Designing a minibinder for a Bacillota transcriptional regulator

The target is a transcriptional regulator from Bacillota, possibly a single domain of it: MLFSDITDCEMLVYRCIQEADNEIGLVGIMDELEKKYQKDWKRSTVCTFIAHLIEKGYVNGRREGRVFYYSSAINDKKFLEAQVKQFMNFWFDGSLEELVQYACLAKGISKKNAAEVVAAIKELEKK

The starting binder is: GPPGEPLSEEQFEEYFGDLQAFAAWVRRALRTGASRERLRELAEDLQEAIEDMASYPQPQFEELMEEFRELKRRIERALQ

Structure prediction before any mutation:
């Protein structure tokens, strides 16, 4: 993706791992990929993406005998904040107002109501 | 003693894939300068995995076992 060093496919696998309550194994990741993203990738394909995520520092592995578990290796909230910041900087030159306006319009909120939302945010930023 | 029963095709593919991901984890630990204690733990895990792979009558593990031996040697050199 434009705002990270991982690919779109790797991002889907990362999302399955970071959304798990704790740790998750390969079969669990495959199940979540199918349920949430309609990806029925083979085990070897998913393992390749996991290996890339580990190499890039996004995922940790843990081993108990022959059973492997994966978990997020990063601060997931800070990563999300960084993704939003990079998106905002790239498309909107760092303007929070423009980001919020387009987010509102994308959700079907009118231009008038989107302007009111932006105005409210500006008031909060003064505090 | 004699080798254990062979893994099913699905069991083999899952375990082989997980072991390849583990190799990636070891390579990252070496590249990023993991602590000496962490490297020793990884070397022990590599040895256990080599012995487990060797217990199966499946020659498909031979190349991966050699890769794990090389990774273990790299850890040993890093600990010198």
């Amino acid at each position: 993706m434009l705002f990270s060093d991982i690919t779109d496919c790797e991002m889907l696998v990362y999302r399955c791992i970071q959304e798990a309550d704790n740790e998750i194994g390969l079969v669990g990741i495959m199940d979540e990929l199918e349920k949430k993203y309609q990806k029925d990738w083979k085990r070897s394909t998913v393992c390749t993406f996991i290996a890339h995520l580990i190499e890039k520092g996004y995922v940790n592995g843990r081993r108990e005998g022959r059973v492997f578990y994966y978990s997020s290796a990063i601060n997931d909230k800070k990563f999300l904040e960084a993704q939003v910041k990079q998106f905002m900087n790239f498309w909107f030159d760092g303007s929070l107002e423009e980001l919020v306006q387009y987010a509102c319009l994308a959700k079907g909120i009118s231009k008038k109501n989107a302007a009111e939302v932006v105005a409210a945010i500006k008031e909060l930023e003064k505090k | 003693g004699p080798p254990g029963e062979p893994l099913s095709e699905e069991q083999f593919e899952e375990y082989f894939g997980d072991l390849q991901a583990f190799a990636a984890w070891v390579r990252r630990a070496l590249r990023t300068g993991a602590s000496r204690e962490r490297l020793r733990e990884l070397a022990e895990d590599l040895q256990e995995a080599i012995e487990d792979m060797a217990s199966y009558p499946q020659p498909q593990f031979e190349e991966l076992m050699e890769e794990f031996r090389e990774l273990k040697r790299r850890i040993e050199r890093a600990l010198q």

All structures and binding outcomes here come from computation, and none has been measured.

What happens when the binder changes glutamine 11 to glutamate and alanine 21 to isoleucine?

Prediction: The modelled interface improves greatly, and this variant becomes the reference, the design that later replacements build on. Ala21 touches the target's Tyr70, whereas Ile21 also reaches its Cys47 and Ile50. Position 11 makes no lasting contact, so the added nonpolar contact is the likelier cause, though neither replacement is tested alone.

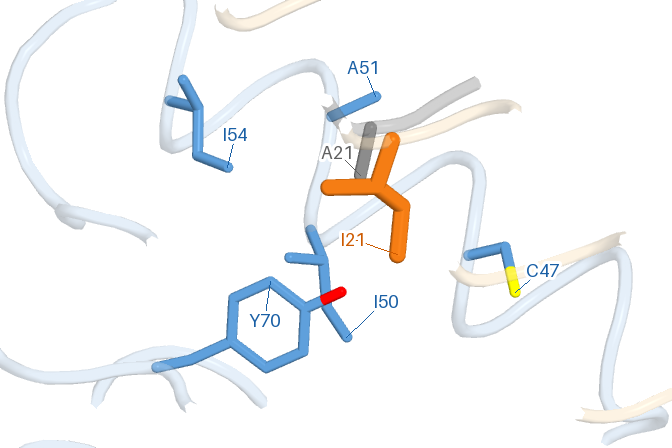
Alanine 21 to isoleucine, with the old side chain gray, the new one orange, and target residues including Cys47, Ile50 and Tyr70 blue. Each close-up shows one of several predicted models, with close polar atoms joined by dashes; some don't hold up in repeat predictions, and the text doesn't count them.

What about aspartate 18 to glutamate with phenylalanine 22 to leucine?

Prediction: The variant ranks lower and is dropped. Glu18 keeps the hydrogen bond to target Tyr70 and extends to target Leu26. Leu22 still meets target Phe68, but the binder's Tyr15, Leu19 and Trp25 lose that ring, suggesting a looser fit around it.

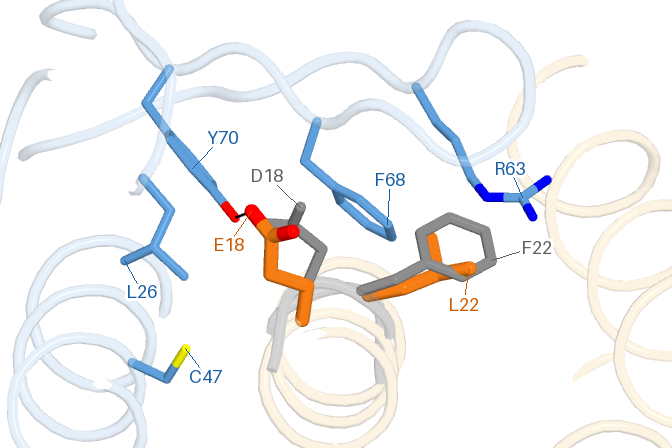
Aspartate 18 to glutamate and phenylalanine 22 to leucine, near target Leu26, Phe68 and Tyr70.

How do glycine 17 to methionine and aspartate 52 to glutamate fare?

Prediction: The modelled interface deteriorates, so the reference stands. Met17 lies against target Arg43, Ser44 and Cys47, and Glu52 gains salt bridges to target Arg63 and Arg66. Binder Ala24 loses target Glu55, but the contacts, mostly gains, do not explain the decline.

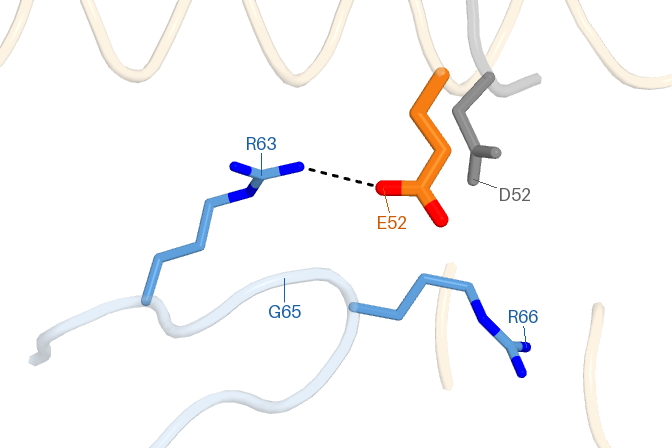
Aspartate 52 to glutamate, beside target Arg63 and Arg66.

What follows from aspartate 18 to glutamate with isoleucine 21 to valine?

Prediction: The pair is predicted to be neutral and is not kept. The smaller Val21 retains target Cys47, Ile50 and Tyr70, while Glu18 adds target Leu26. Elsewhere, a gained salt bridge may offset a lost hydrogen bond.

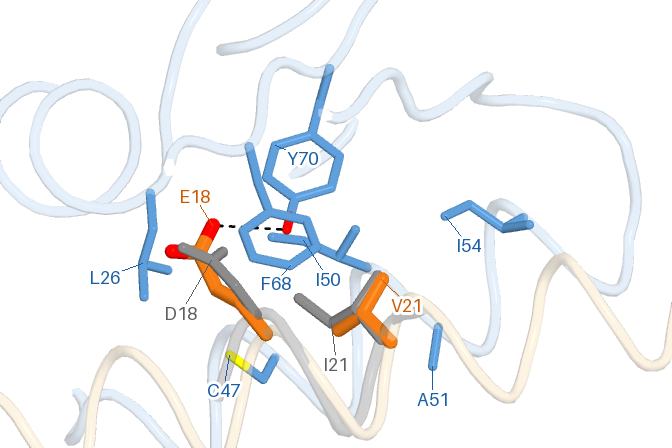
Isoleucine 21 to valine and aspartate 18 to glutamate, with target Leu26, Ile50 and Tyr70.

And glutamate 10 to histidine with glutamate 13 to aspartate?

Prediction: The variant ranks about level with the reference, which stays. His10 gains a hydrogen bond to target Arg43 while the shorter Asp13 nearly lets go of it, plausibly an even trade.

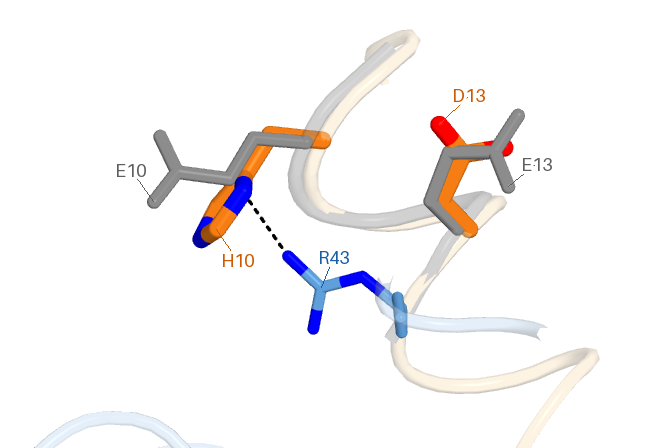
Glutamate 10 to histidine and glutamate 13 to aspartate, around target Arg43.

What comes of combining glycine 4 to alanine, glutamate 14 to glycine, aspartate 18 to glutamate and arginine 28 to tyrosine?

Prediction: The modelled interface improves, and all four carry forward. Tyr28 rests against target Ile54, Glu55 and Gly57, without arginine's hydrogen bond to the Ile54 backbone. Glu18 adds target Leu26, Gly14 gives up target Val27, and position 4 has no stable partner. Binder Glu10 also gains a salt bridge to target Arg43. No single replacement can take the credit.

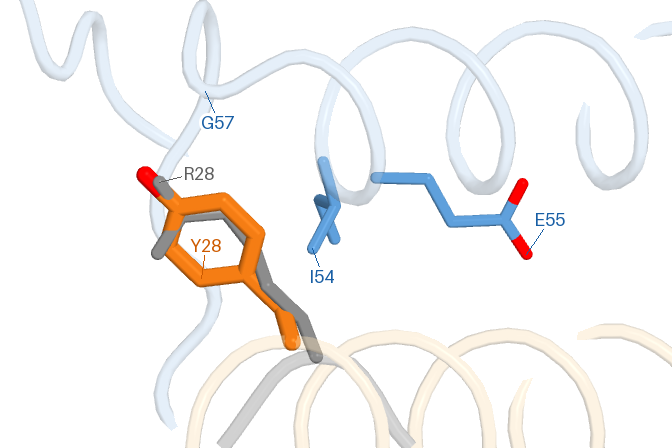
Arginine 28 to tyrosine, beside target Ile54, Glu55 and Gly57.

What is the effect of arginine 27 to aspartate and arginine 38 to histidine?

Prediction: The pair is predicted to be deleterious and is discarded. Arg27 forms a salt bridge with target Glu55 that a negative aspartate cannot, and binder Arg31 loses its hydrogen bond to that residue's backbone. These losses probably outweigh that of Arg38's faint contact with target Gly61.

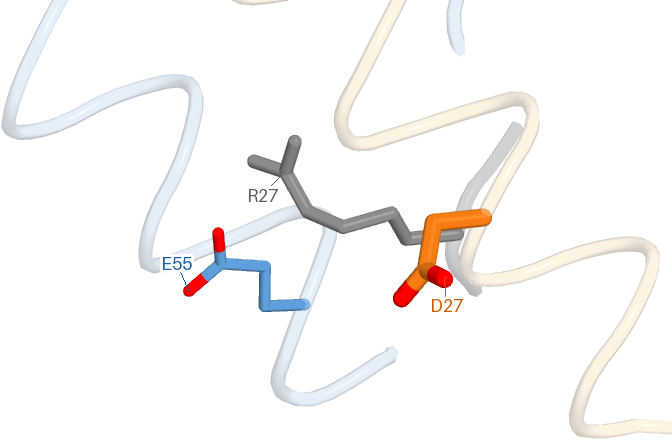
Arginine 27 to aspartate, with target Glu55.

How about tyrosine 15 to glutamine with alanine 24 to tryptophan?

Prediction: This variant ranks far lower and is set aside. Tyr15 leans on target Arg66 and Phe68, while Gln15 holds neither. Trp24 meets the same target residues as alanine, Ala51 and Glu55, and binder Ile21 loses target Tyr70. Both the missing ring and the added bulk could contribute.

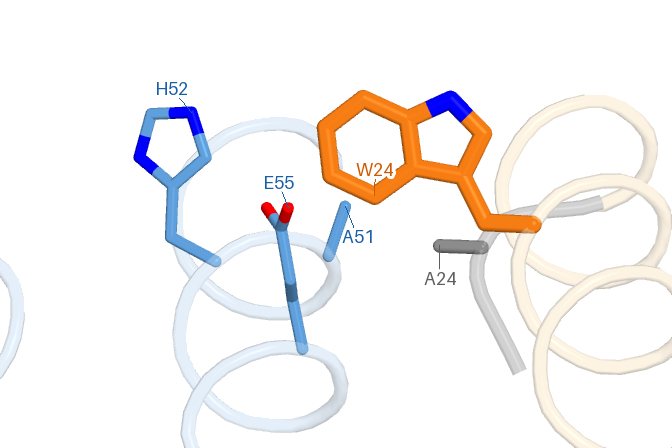
Alanine 24 to tryptophan, near target Ala51, His52 and Glu55.

What do aspartate 45 to glutamine and aspartate 52 to tryptophan do?

Prediction: The modelled interface deteriorates sharply, and neither is kept. Position 45 only grazes target Arg63 either way. Trp52 touches target Arg66 but forfeits the salt bridge, and binder Glu48 loses its bridge to Arg63. This basic patch appears to prefer acidic partners.

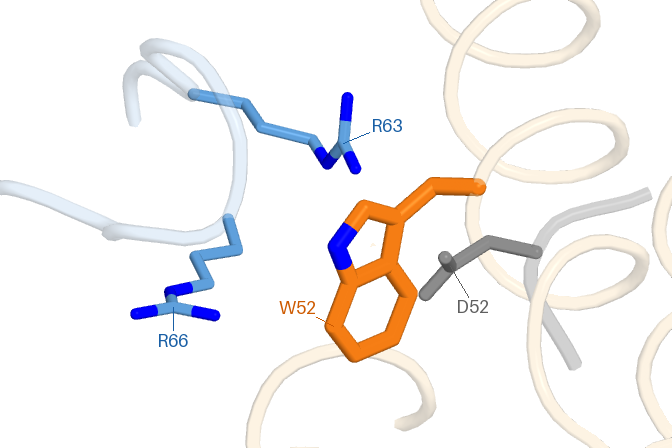
Aspartate 52 to tryptophan, beside target Arg63 and Arg66.

Where does a variant with glutamate 10 to proline, glutamate 18 to proline, aspartate 45 to glutamate and glutamate 48 to glutamine rank?

Prediction: It ranks lower, leaving the reference in place. Pro10 and Gln48 lose salt bridges to target Arg43 and Arg63, respectively, and Glu45 remains marginal. Pro18 keeps target Leu26 and Phe68 but cannot hydrogen-bond to target Tyr70. The prolines may also strain the first helix.

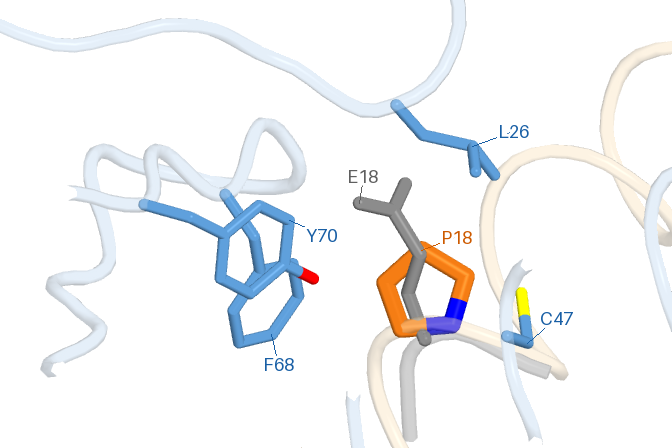
Glutamate 18 to proline, with target Leu26, Phe68 and Tyr70.

What results from glutamate 18 to tryptophan and tryptophan 25 to histidine?

Prediction: The pair is predicted to be strongly deleterious and is dropped. In the reference, Glu18 hydrogen-bonds to target Tyr70 and Trp25 covers target Gly61, Arg62 and Arg63. The variant cannot be placed reliably on the target, so there are no new contacts to interpret.

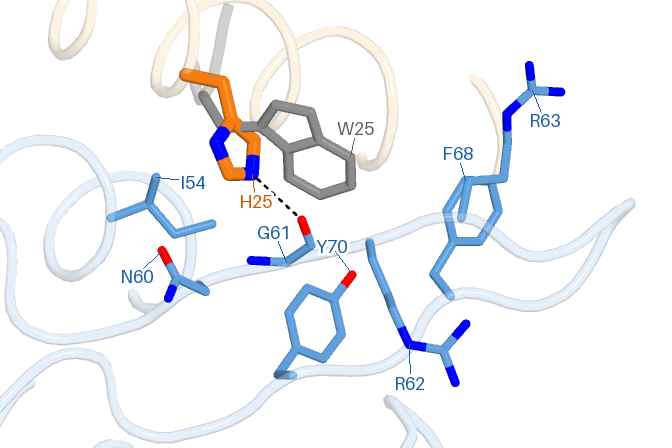
Tryptophan 25 to histidine, with target Gly61, Arg62 and Arg63.

What about tryptophan 25 to phenylalanine with tyrosine 28 to arginine?

Prediction: The modelled interface deteriorates, and the reference holds. Phe25 keeps target Gly61 but exchanges the target's Arg62 and Arg63 for its Ile54 and Asn60. Arg28 hydrogen-bonds to the backbone of target Glu55 but loses tyrosine's close fit against target Ile54 and Glu55, a possible cost.

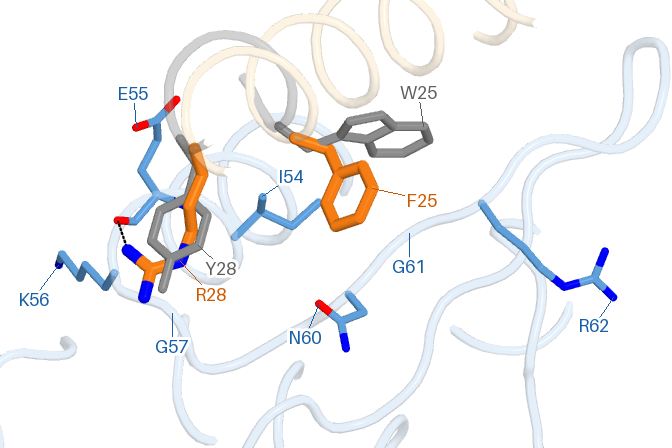
Tryptophan 25 to phenylalanine and tyrosine 28 to arginine, near target Ile54, Glu55 and Gly61.

How do glutamine 20 to lysine and tryptophan 25 to methionine fare?

Prediction: The variant ranks higher and becomes the reference. Position 20 has no persistent contact before or after. Met25 keeps target Gly61 and trades target Arg62 and Arg63 for Ile54. A flexible nonpolar chain may suit this spot, although Lys20 could also contribute.

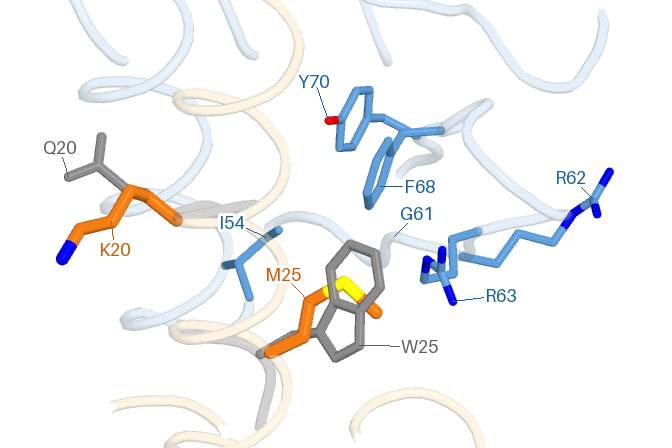
Tryptophan 25 to methionine and glutamine 20 to lysine, with target Ile54, Gly61 and Arg63.

What happens with glutamate 18 to aspartate and glutamate 48 to arginine?

Prediction: Together they are predicted to be deleterious, so neither stays. Asp18 still bonds to target Tyr70 but falls short of target Leu26. Arg48 puts a positive charge beside target Arg63, probably turning a salt bridge into repulsion.

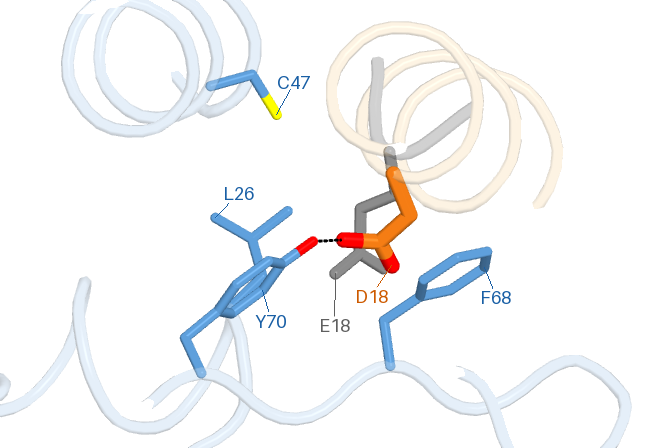
Glutamate 18 to aspartate, near target Leu26, Phe68 and Tyr70.

And isoleucine 21 to alanine with phenylalanine 22 to leucine?

Prediction: The modelled interface improves, and both enter the reference. Ala21 only brushes the target, giving up isoleucine's firmer contacts, while Leu22 keeps target Phe68. Binder Ala24 gains target Ile54, binder Met25 gains Phe68, and binder Tyr15 hydrogen-bonds to target Arg63, although Glu48 loses its salt bridge there. Since Ile21 belongs to an earlier gain and Leu22 to an earlier loss, context seems to matter: two smaller neighbours may let the helix settle differently.

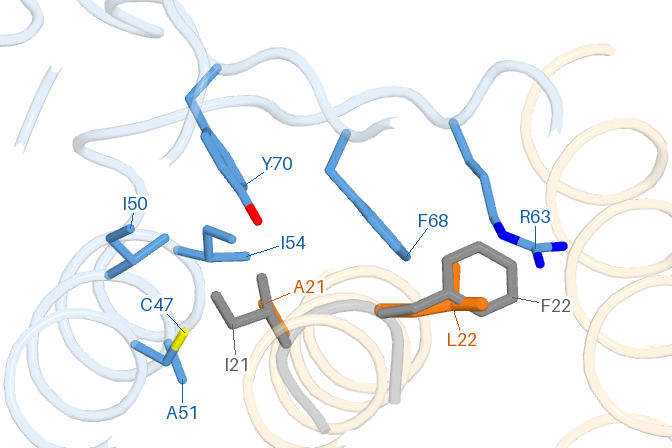
Isoleucine 21 to alanine and phenylalanine 22 to leucine, with target Ile50, Ile54, Phe68 and Tyr70.

What is the effect of alanine 24 to glutamate and arginine 31 to tyrosine?

Prediction: The variant ranks lower and is not adopted. Glu24 keeps target Ile54 but brings a negative charge close to target Glu55, and Tyr31 loses arginine's hydrogen bond to that residue's backbone. Binder Arg27 also loses its salt bridge to Glu55, suggesting a poorer charge match.

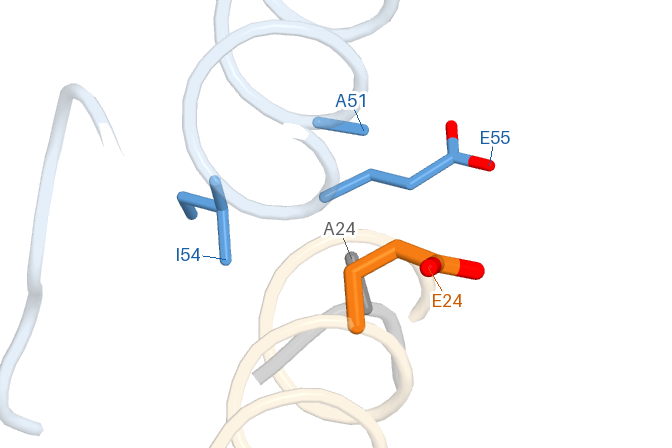
Alanine 24 to glutamate, beside target Ala51, Ile54 and Glu55.

The best design is the reference carrying Ala21 and Leu22, which ranks far higher than the start and has a confidently modelled interface: GPPAEPLSEEEFEGYFGELKALAAMVRYALRTGASRERLRELAEDLQEAIEDMASYPQPQFEELMEEFRELKRRIERALQ

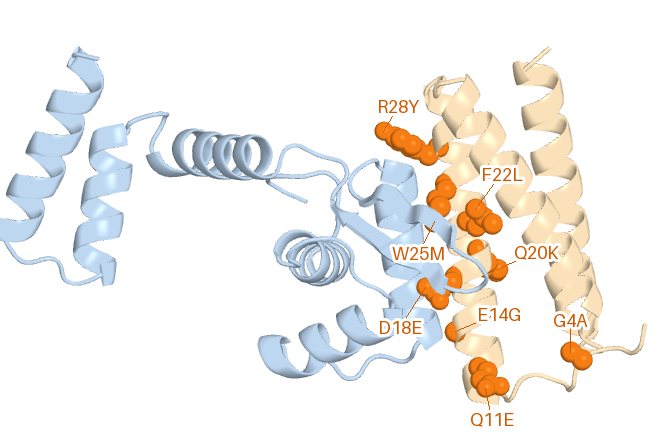
The final complex, with the target pale blue, the binder pale orange and side chains that differ from the start as orange spheres.

What does this target want from a binder?

The predictions favor a first helix with a nonpolar face toward target Ala51, Ile54 and Phe68. The best combination has small Ala21 and Ala24, aliphatic Leu22 and Met25, and aromatic Tyr15 and Tyr28 on either side. Binder Glu18 both hydrogen-bonds to target Tyr70 and reaches target Leu26.

Around that core, they favor complementary polar groups: binder Glu10 for target Arg43, binder Arg27 and Arg31 for the side chain and backbone of target Glu55, and binder Asp52 and Tyr56 for target Arg66. Although every replacement is tested alongside others, the predictions argue against like charges beside target Glu55 or Arg63, prolines in the first helix, loss of the Tyr15 ring, and tryptophan at binder positions 18, 24 or 52.